The target was the ribonuclease P protein component from the Patescibacteria group: MLSAKHRLRHEKDIKALFAEGKGVFDAVCGLKYRKNGLSDSRFAVVVGTKVSKSAVDRNKVRRRIRSVLEARMDAIKPGYDVAFLVRPGAIKKDFKAIETAVVSSLTRAKLL

The starting binder was this nanobody: EVQLVESGGGLVQAGGSLRLSCVASGIEELSDYMAWYRQPPGNERDWVATIIGELILYADSVKGRFTVSRDNAKNTLYLQMNSLEPEDTATYYCWDYDEQIWGQGTLVTVSS

Predicted complex (target, then binder):
């Protein structure tokens, strides 16, 4: 579970991210990112109902992505707001495939 | 073939209302992440609103006047535009994140 200082939660910050942020598209899990002016990066994981109608399944995907982030937090560039945008293809992927997509998207954004 | 087709544009007097539709074909379900943009004559394309999951975000210039909704049974995204102003004159486009496509646009002209 991400610590509170790494959680992107407020609607105004999420709005700024979608209005002004840069994007990385990925077939499994892309992202939007934007400098935030803080000492820490903050993360949100968006999993919509097109990915799965099951809240249990959506939460499993969220936990998998958060686990990848926790393991790599010291290596991820600080000072960014990031939202992961999970696509429908992610629901049938194992943990390693989700990890690969998350790491690839962070690398392409130059945050790893 | 996936397509987005916007409709509902036209000429309206200031203070009036229009409802725009964006109908998706060639897919079973709209993306969780859909957006409306607009391009005023002679200007760049501006962000208007985003729906992502249950979250709906609006540009400050339209907040309180415009409302985004969707009808998944009809694969249709709507933009209800109230209290229209001449500055709202633009071609309005919808965007689908999963398909990475734009519609062809629908022209809205707001006269004084």
């Amino acid at each position: 579970m991400l610590s509170a200082k790494h959680r992107l939660r407020h609607e105004k910050d999420i709005k700024a991210l979608f209005a002004e942020g840069k994007g990385v598209f990925d077939a499994v899990c892309g992202l939007k990112y934007r400098k935030n002016g803080l000492s820490d990066s903050r993360f949100a994981v968006v999993v919509g109902t097109k990915v799965s109608k099951s809240a249990v399944d959506r939460n499993k995907v969220r936990r998998r992505i958060r686990s990848v982030l926790e393991a790599r937090m010291d290596a991820i560039k600080p000072g960014y707001d990031v939202a992961f945008l999970v696509r429908p293809g992610a629901i049938k992927k194992d943990f390693k495939a989700i990890e690969t997509a998350v790491v690839s998207s962070l690398t392409r954004a130059k945050l790893l | 073939e996936v397509q987005l087709v916007e409709s509902g544009g036209g000429l309206v007097q200031a203070g009036g209302s229009l409802r725009l539709s964006c109908v998706a074909s060639g897919i079973e379900e709209l993306s969780d992440y859909m957006a409306w943009y607009r391009q005023p004559p002679g200007n760049e394309r501006d962000w208007v609103a985003t729906i992502i999951g249950e979250l709906i975000l609006y540009a400050d210039s339209v907040k309180g006047r415009f409302t985004v909704s969707r009808d998944n049974a009809k694969n249709t995204l709507y933009l209800q535009m109230n209290s229209l102003e001449p500055e709202d004159t633009a071609t309005y486009y919808c965007w689908d994140y999963d398909e990475q496509i734009w519609g062809q646009g629908t022209l809205v002209t707001v006269s004084s």

All structures and mutation effects were computed, and none was measured in an experiment.

The first mutant was E29D+Y33R, in the binder's CDR1. Glu29 had contacted target Lys50 and formed a salt bridge with target Lys53, while Tyr33 had rested against the target's Phe18 and Leu85. Predicted binding was far weaker than for the parent sequence, the best design up to that point. No reliable binding geometry emerged, but placing a charge against two hydrophobic side chains was a plausible cost.

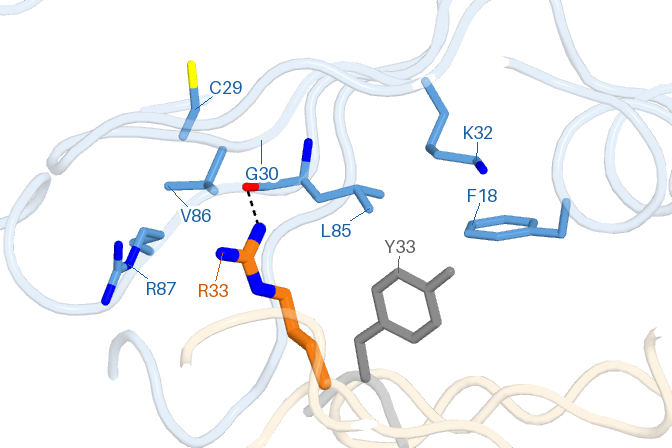
Y33R is shown near target Phe18 and Leu85, with the old side chain gray, the new one orange and target residues blue. Dashes in these pictures mark polar contacts in a single prediction; the discussion ignores those that don't recur across predictions.

In L57F+Y97W+D98Y, binder Leu57 had touched target Glu11, Ile14, Lys15 and Phe18. In CDR3, Tyr97 had lain against target Phe25, Leu85 and Arg87, and Asp98 had formed salt bridges with target Lys50 and Arg87. The calculation disfavored this mutant. Phe57 lost Phe18, Trp97 traded Phe25 and Arg87 for target Lys32, and Tyr98 kept its neighbors without the salt bridges. Larger rings apparently could not make up for the lost fit and charge pairing.

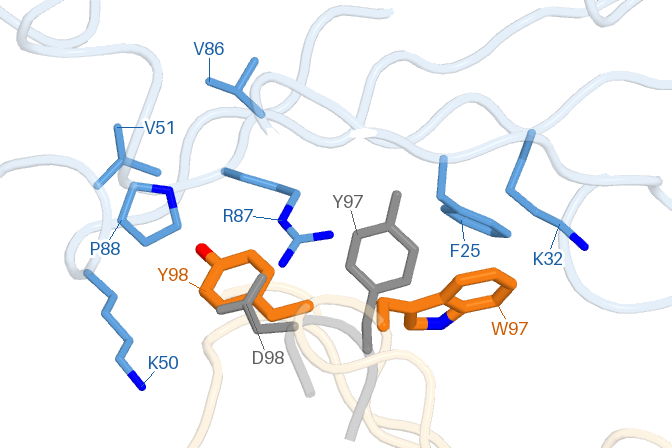
Y97W+D98Y is shown with target Phe25, Lys32, Lys50 and Arg87.

S31K+L55F changed a serine that had grazed target Lys50 and a CDR2 leucine that had leaned on the target's helical Glu11 and Ile14. The result was a large predicted loss. The binder could not be placed with confidence, so repulsion between the lysines and crowding by the new ring remained guesses.

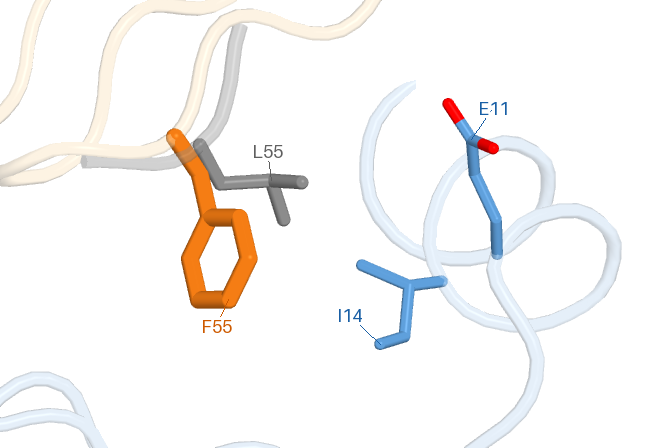
L55F is shown beside target Glu11 and Ile14.

L55N+Y97R replaced that same leucine, along with the tyrosine lying on target Phe25, Leu85 and Arg87. This mutant was far inferior by the score. It gave no dependable complex, though both mutations put strongly polar groups at packing sites, and Arg97 may have been repelled by target Arg87.

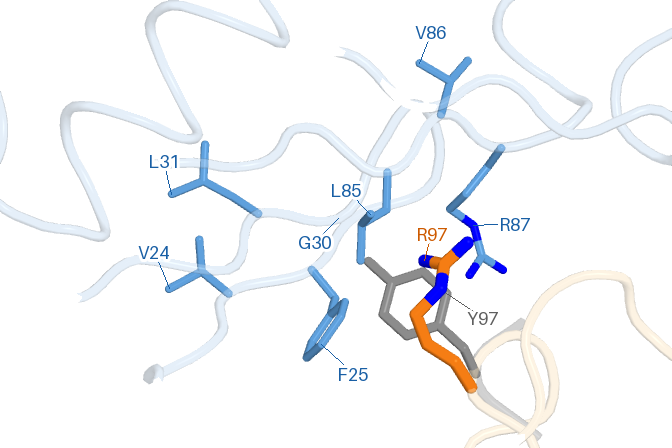
Y97R is shown with target Phe25, Leu85 and Arg87.

E29L+Y58Q altered the glutamate paired with target Lys53 and a tyrosine whose backbone had hydrogen-bonded to target Lys15. Predicted binding improved, and the mutant became the parent sequence. Leu29 gave up the salt bridge but kept the packing and backbone hydrogen bond with target Lys50, and Gln58 kept the bond to Lys15. The salt bridge thus seemed dispensable, although the contacts did not explain the gain.

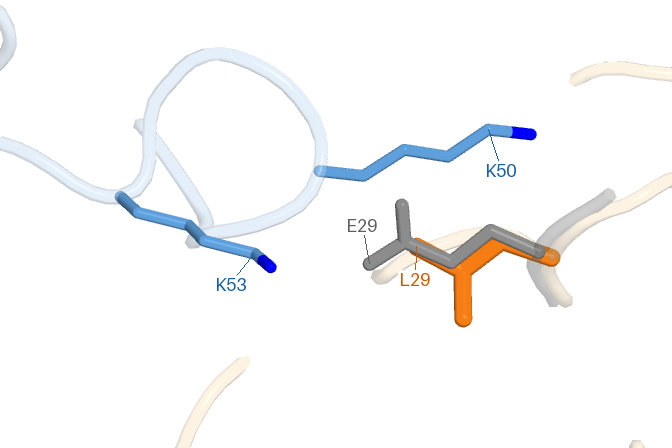
E29L is shown with target Lys50 and Lys53.

M34V+G53V+Q58Y changed two binder residues that had made no lasting contact with the target, and returned position 58, bonded through its backbone to target Lys15, to tyrosine. The calculation favored this mutant, and all three mutations were carried forward. Val53 now packed against target Gly48, Val34 made no stable contact, and the Lys15 bond persisted. Valine may have filled space over the exposed glycine backbone, but its contribution was not isolated.

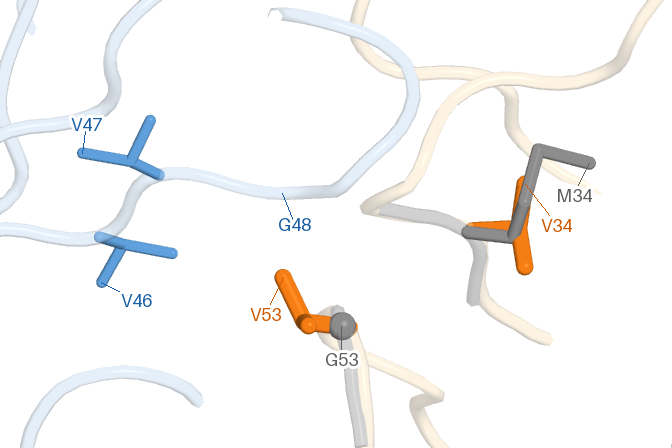
G53V+M34V is shown with target Val46, Val47 and Gly48.

In L29Y+L30N, binder Leu29 had held target Lys50 by packing and a backbone hydrogen bond, whereas Leu30 had only brushed it. Predicted binding was reduced. Asn30 gained a hydrogen bond to Lys50, but Tyr29 lost its hold on the target, and the new bond probably did not repay that loss.

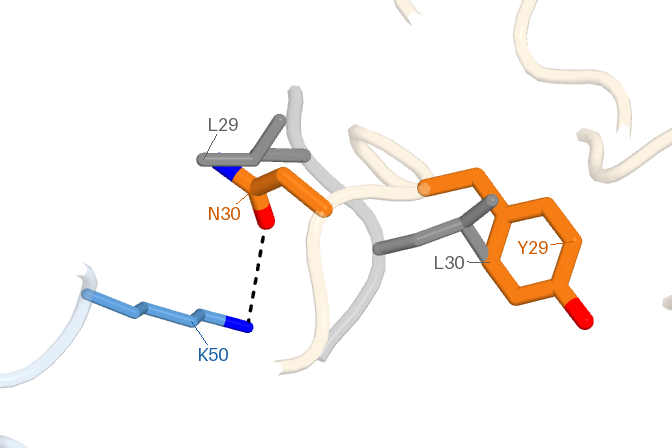
L30N+L29Y is shown around target Lys50.

I52L+I56K lay in CDR2, where Ile52 had sat against target Phe18 and Val46, and Ile56 had scarcely reached target Glu11. This mutant was superior by the score and became the parent sequence. Both new residues kept the old neighbors, leaving the cause unclear. Leucine may have fitted the hydrophobic patch better, or lysine may have suited a peripheral site near an acidic residue.

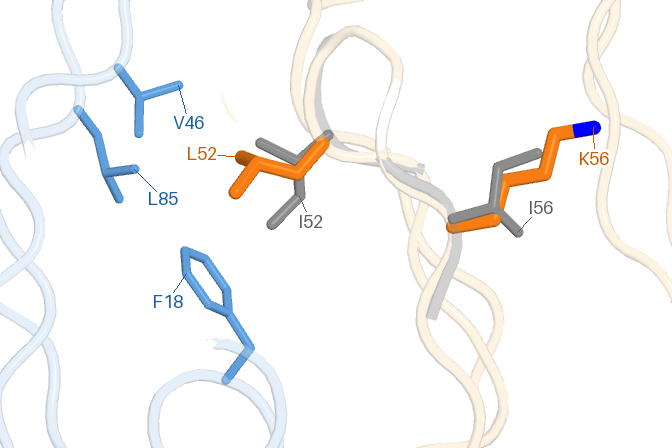
I52L+I56K is shown with target Phe18, Val46 and Leu85.

Y33N+Y97A+D98Q replaced the two tyrosines that had covered target Phe18, Phe25 and Leu85, plus the aspartate paired with target Lys50 and Arg87. Predicted binding was much weaker. Asn33 and Ala97 made only glancing contacts. Gln98 kept a backbone hydrogen bond to Arg87 but no salt bridges, and binder Arg70 came close to the like-charged target Lys50. Losing aromatic packing and charge pairing together was the likely cause.

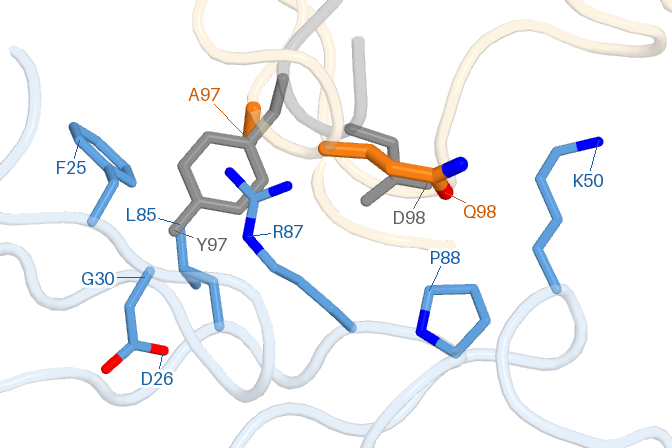
D98Q+Y97A is shown with target Phe25, Lys50, Leu85 and Arg87.

In D32E+L55N, binder Asp32 had fitted against target Gly48 and Lys50, hydrogen-bonding to the latter's backbone, and Leu55 had touched target Glu11 and Ile14. The calculation strongly disfavored the pair. The longer Glu32 added hydrogen bonds to target Thr49, but Asn55 let go of the helix, and binder Tyr33 left target Phe18. The extra polar contacts seemed a poor exchange for hydrophobic packing.

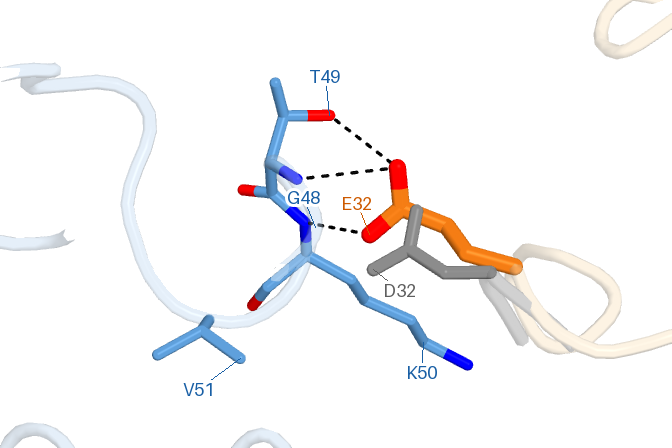
D32E is shown against target Gly48, Thr49 and Lys50.

D32R+L52F+V53A involved binder Asp32 on target Gly48 and Lys50, Leu52 on target Phe18 and Val46, and Val53 on Gly48. A large predicted loss followed. With no trustworthy model of the complex, the reason stayed uncertain: arginine near a lysine, a bulkier ring and a shortened side chain could each have contributed.

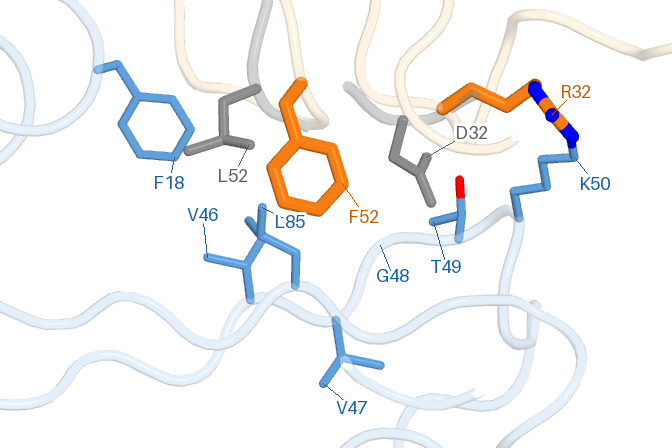
L52F+D32R is laid onto the parent sequence's pose, near target Phe18, Val46, Gly48 and Lys50.

In V53S+L55V+D98Y, the old residues had met target Gly48, the Glu11 and Ile14 pair, and the basic Lys50 and Arg87, respectively. Predicted binding was greatly reduced. Ser53 only skimmed the target loop, Val55 made no steady contact, and Tyr98 lacked the salt bridges. Valine, though hydrophobic, was perhaps too short at position 55, and the missing charge probably added to the cost.

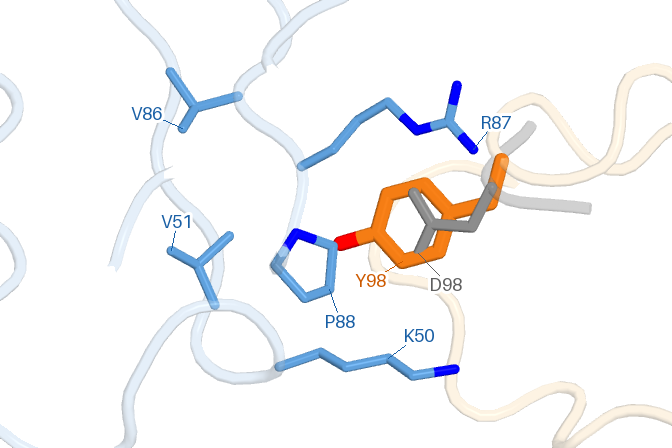
D98Y is shown with target Lys50, Arg87 and Pro88.

L29F+L30F+Y33R changed the leucine packed against target Lys50, its lightly touching neighbor, and the tyrosine on target Phe18 and Leu85. By the score, it was far inferior to the parent sequence. No convincing arrangement was found, so the effect of the arginine could not be separated from that of the added rings.

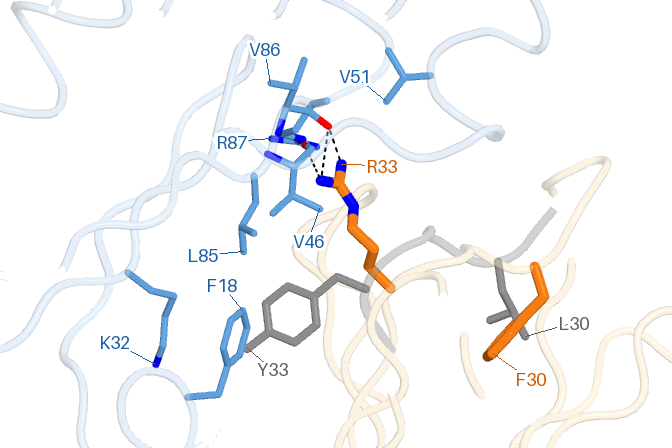
Y33R+L30F is shown with target Phe18, Val46, Val51 and Leu85.

S31P+Y33R combined the same tyrosine replacement with proline in place of the serine at the edge of target Lys50. Predicted binding was far weaker. Arg33 hydrogen-bonded to the backbone of target Val46 and Val86 and still touched Leu85, but both it and binder Leu57 lost target Phe18. Pro31 remained marginal. Poorer hydrophobic packing was the likelier reason, though proline may also have strained the loop.

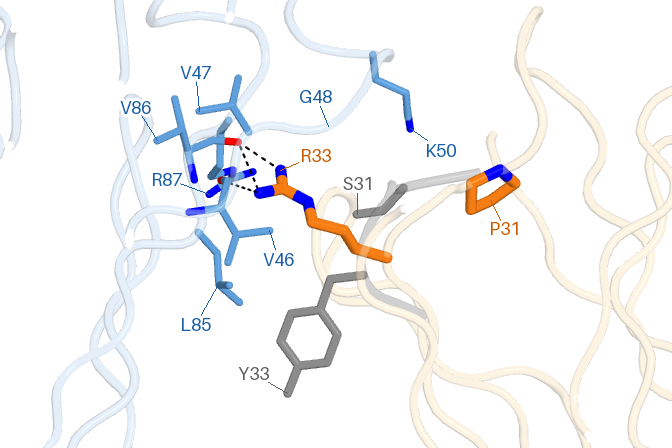
Y33R+S31P is shown with target Val46, Lys50, Leu85 and Val86.

L52Y+L55I altered two CDR2 leucines, one on target Phe18 and Val46, the other on target Glu11 and Ile14. The mutant was heavily disfavored by the calculation. Tyr52 added contacts with target Ala83 and Leu85 and a hydrogen bond to the Phe84 backbone. However, Ile55 hardly reached Ile14, and binder Tyr58 lost its bond to target Lys15. The larger ring or the altered branching may have loosened the grip on the helix.

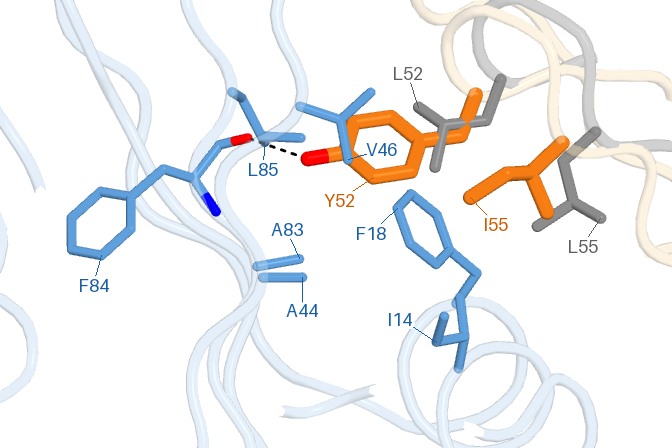
L52Y+L55I is shown with target Ile14, Phe18, Val46 and Phe84.

L30M+D32G+D98G replaced a leucine that had grazed target Lys50 and two aspartates, Asp32 on target Gly48 and Lys50 and Asp98 on target Lys50 and Arg87. The predicted loss was large. Met30 and Gly32 made no lasting contact, Gly98 only brushed Arg87, and the binder shifted on the target. The two acids had probably helped to hold it against these basic loops.

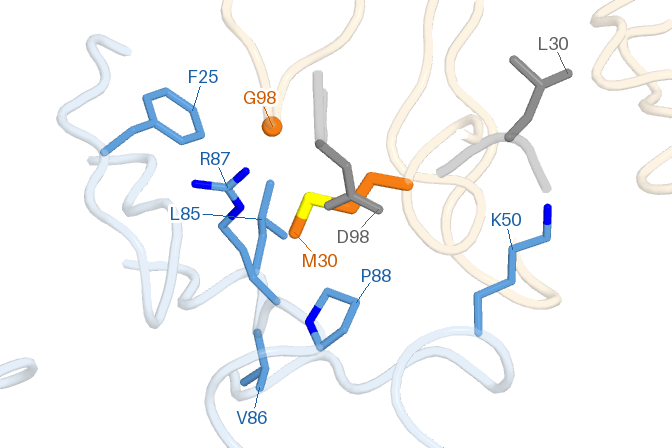
D98G+L30M is shown with target Lys50, Arg87 and Pro88.

The best design overall carried E29L+M34V+I52L+G53V+I56K. Its interface was modelled with confidence, and its predicted binding was far stronger than that of the starting nanobody.

Its sequence was: EVQLVESGGGLVQAGGSLRLSCVASGIELLSDYVAWYRQPPGNERDWVATILVELKLYADSVKGRFTVSRDNAKNTLYLQMNSLEPEDTATYYCWDYDEQIWGQGTLVTVSS

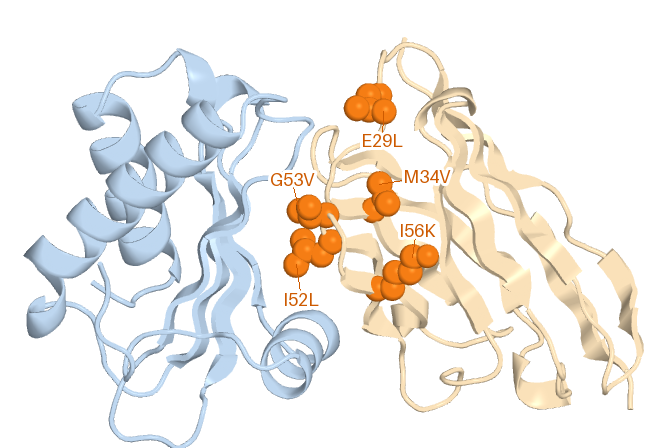
The final complex is shown with the target pale blue, the binder pale orange and the side chains that differ from the start as orange spheres.

Because mutations always came in groups, the preferences at single positions were inferences. The predictions favored binder tyrosines at 33 and 97 over the target's hydrophobic Phe18, Phe25 and Leu85, and leucines at 52, 55 and 57 against its helix and Val46. Along the target's loops, they favored Asp32 at the Lys50 backbone, Asp98 paired with Lys50 and Arg87, and modest aliphatic side chains at 29 and 53. Binder Asp60 and the Tyr58 backbone held target Lys15.

The predictions disfavored mutants that put arginine or small residues in place of those tyrosines, replaced Leu55 even with a close relative, brought aromatic rings to 29 or 52, or gave up Asp32 or Asp98. New hydrogen bonds did not rescue them. What the calculation favored against this target was hydrophobic side chains of the right size, flanked by acids facing its basic residues.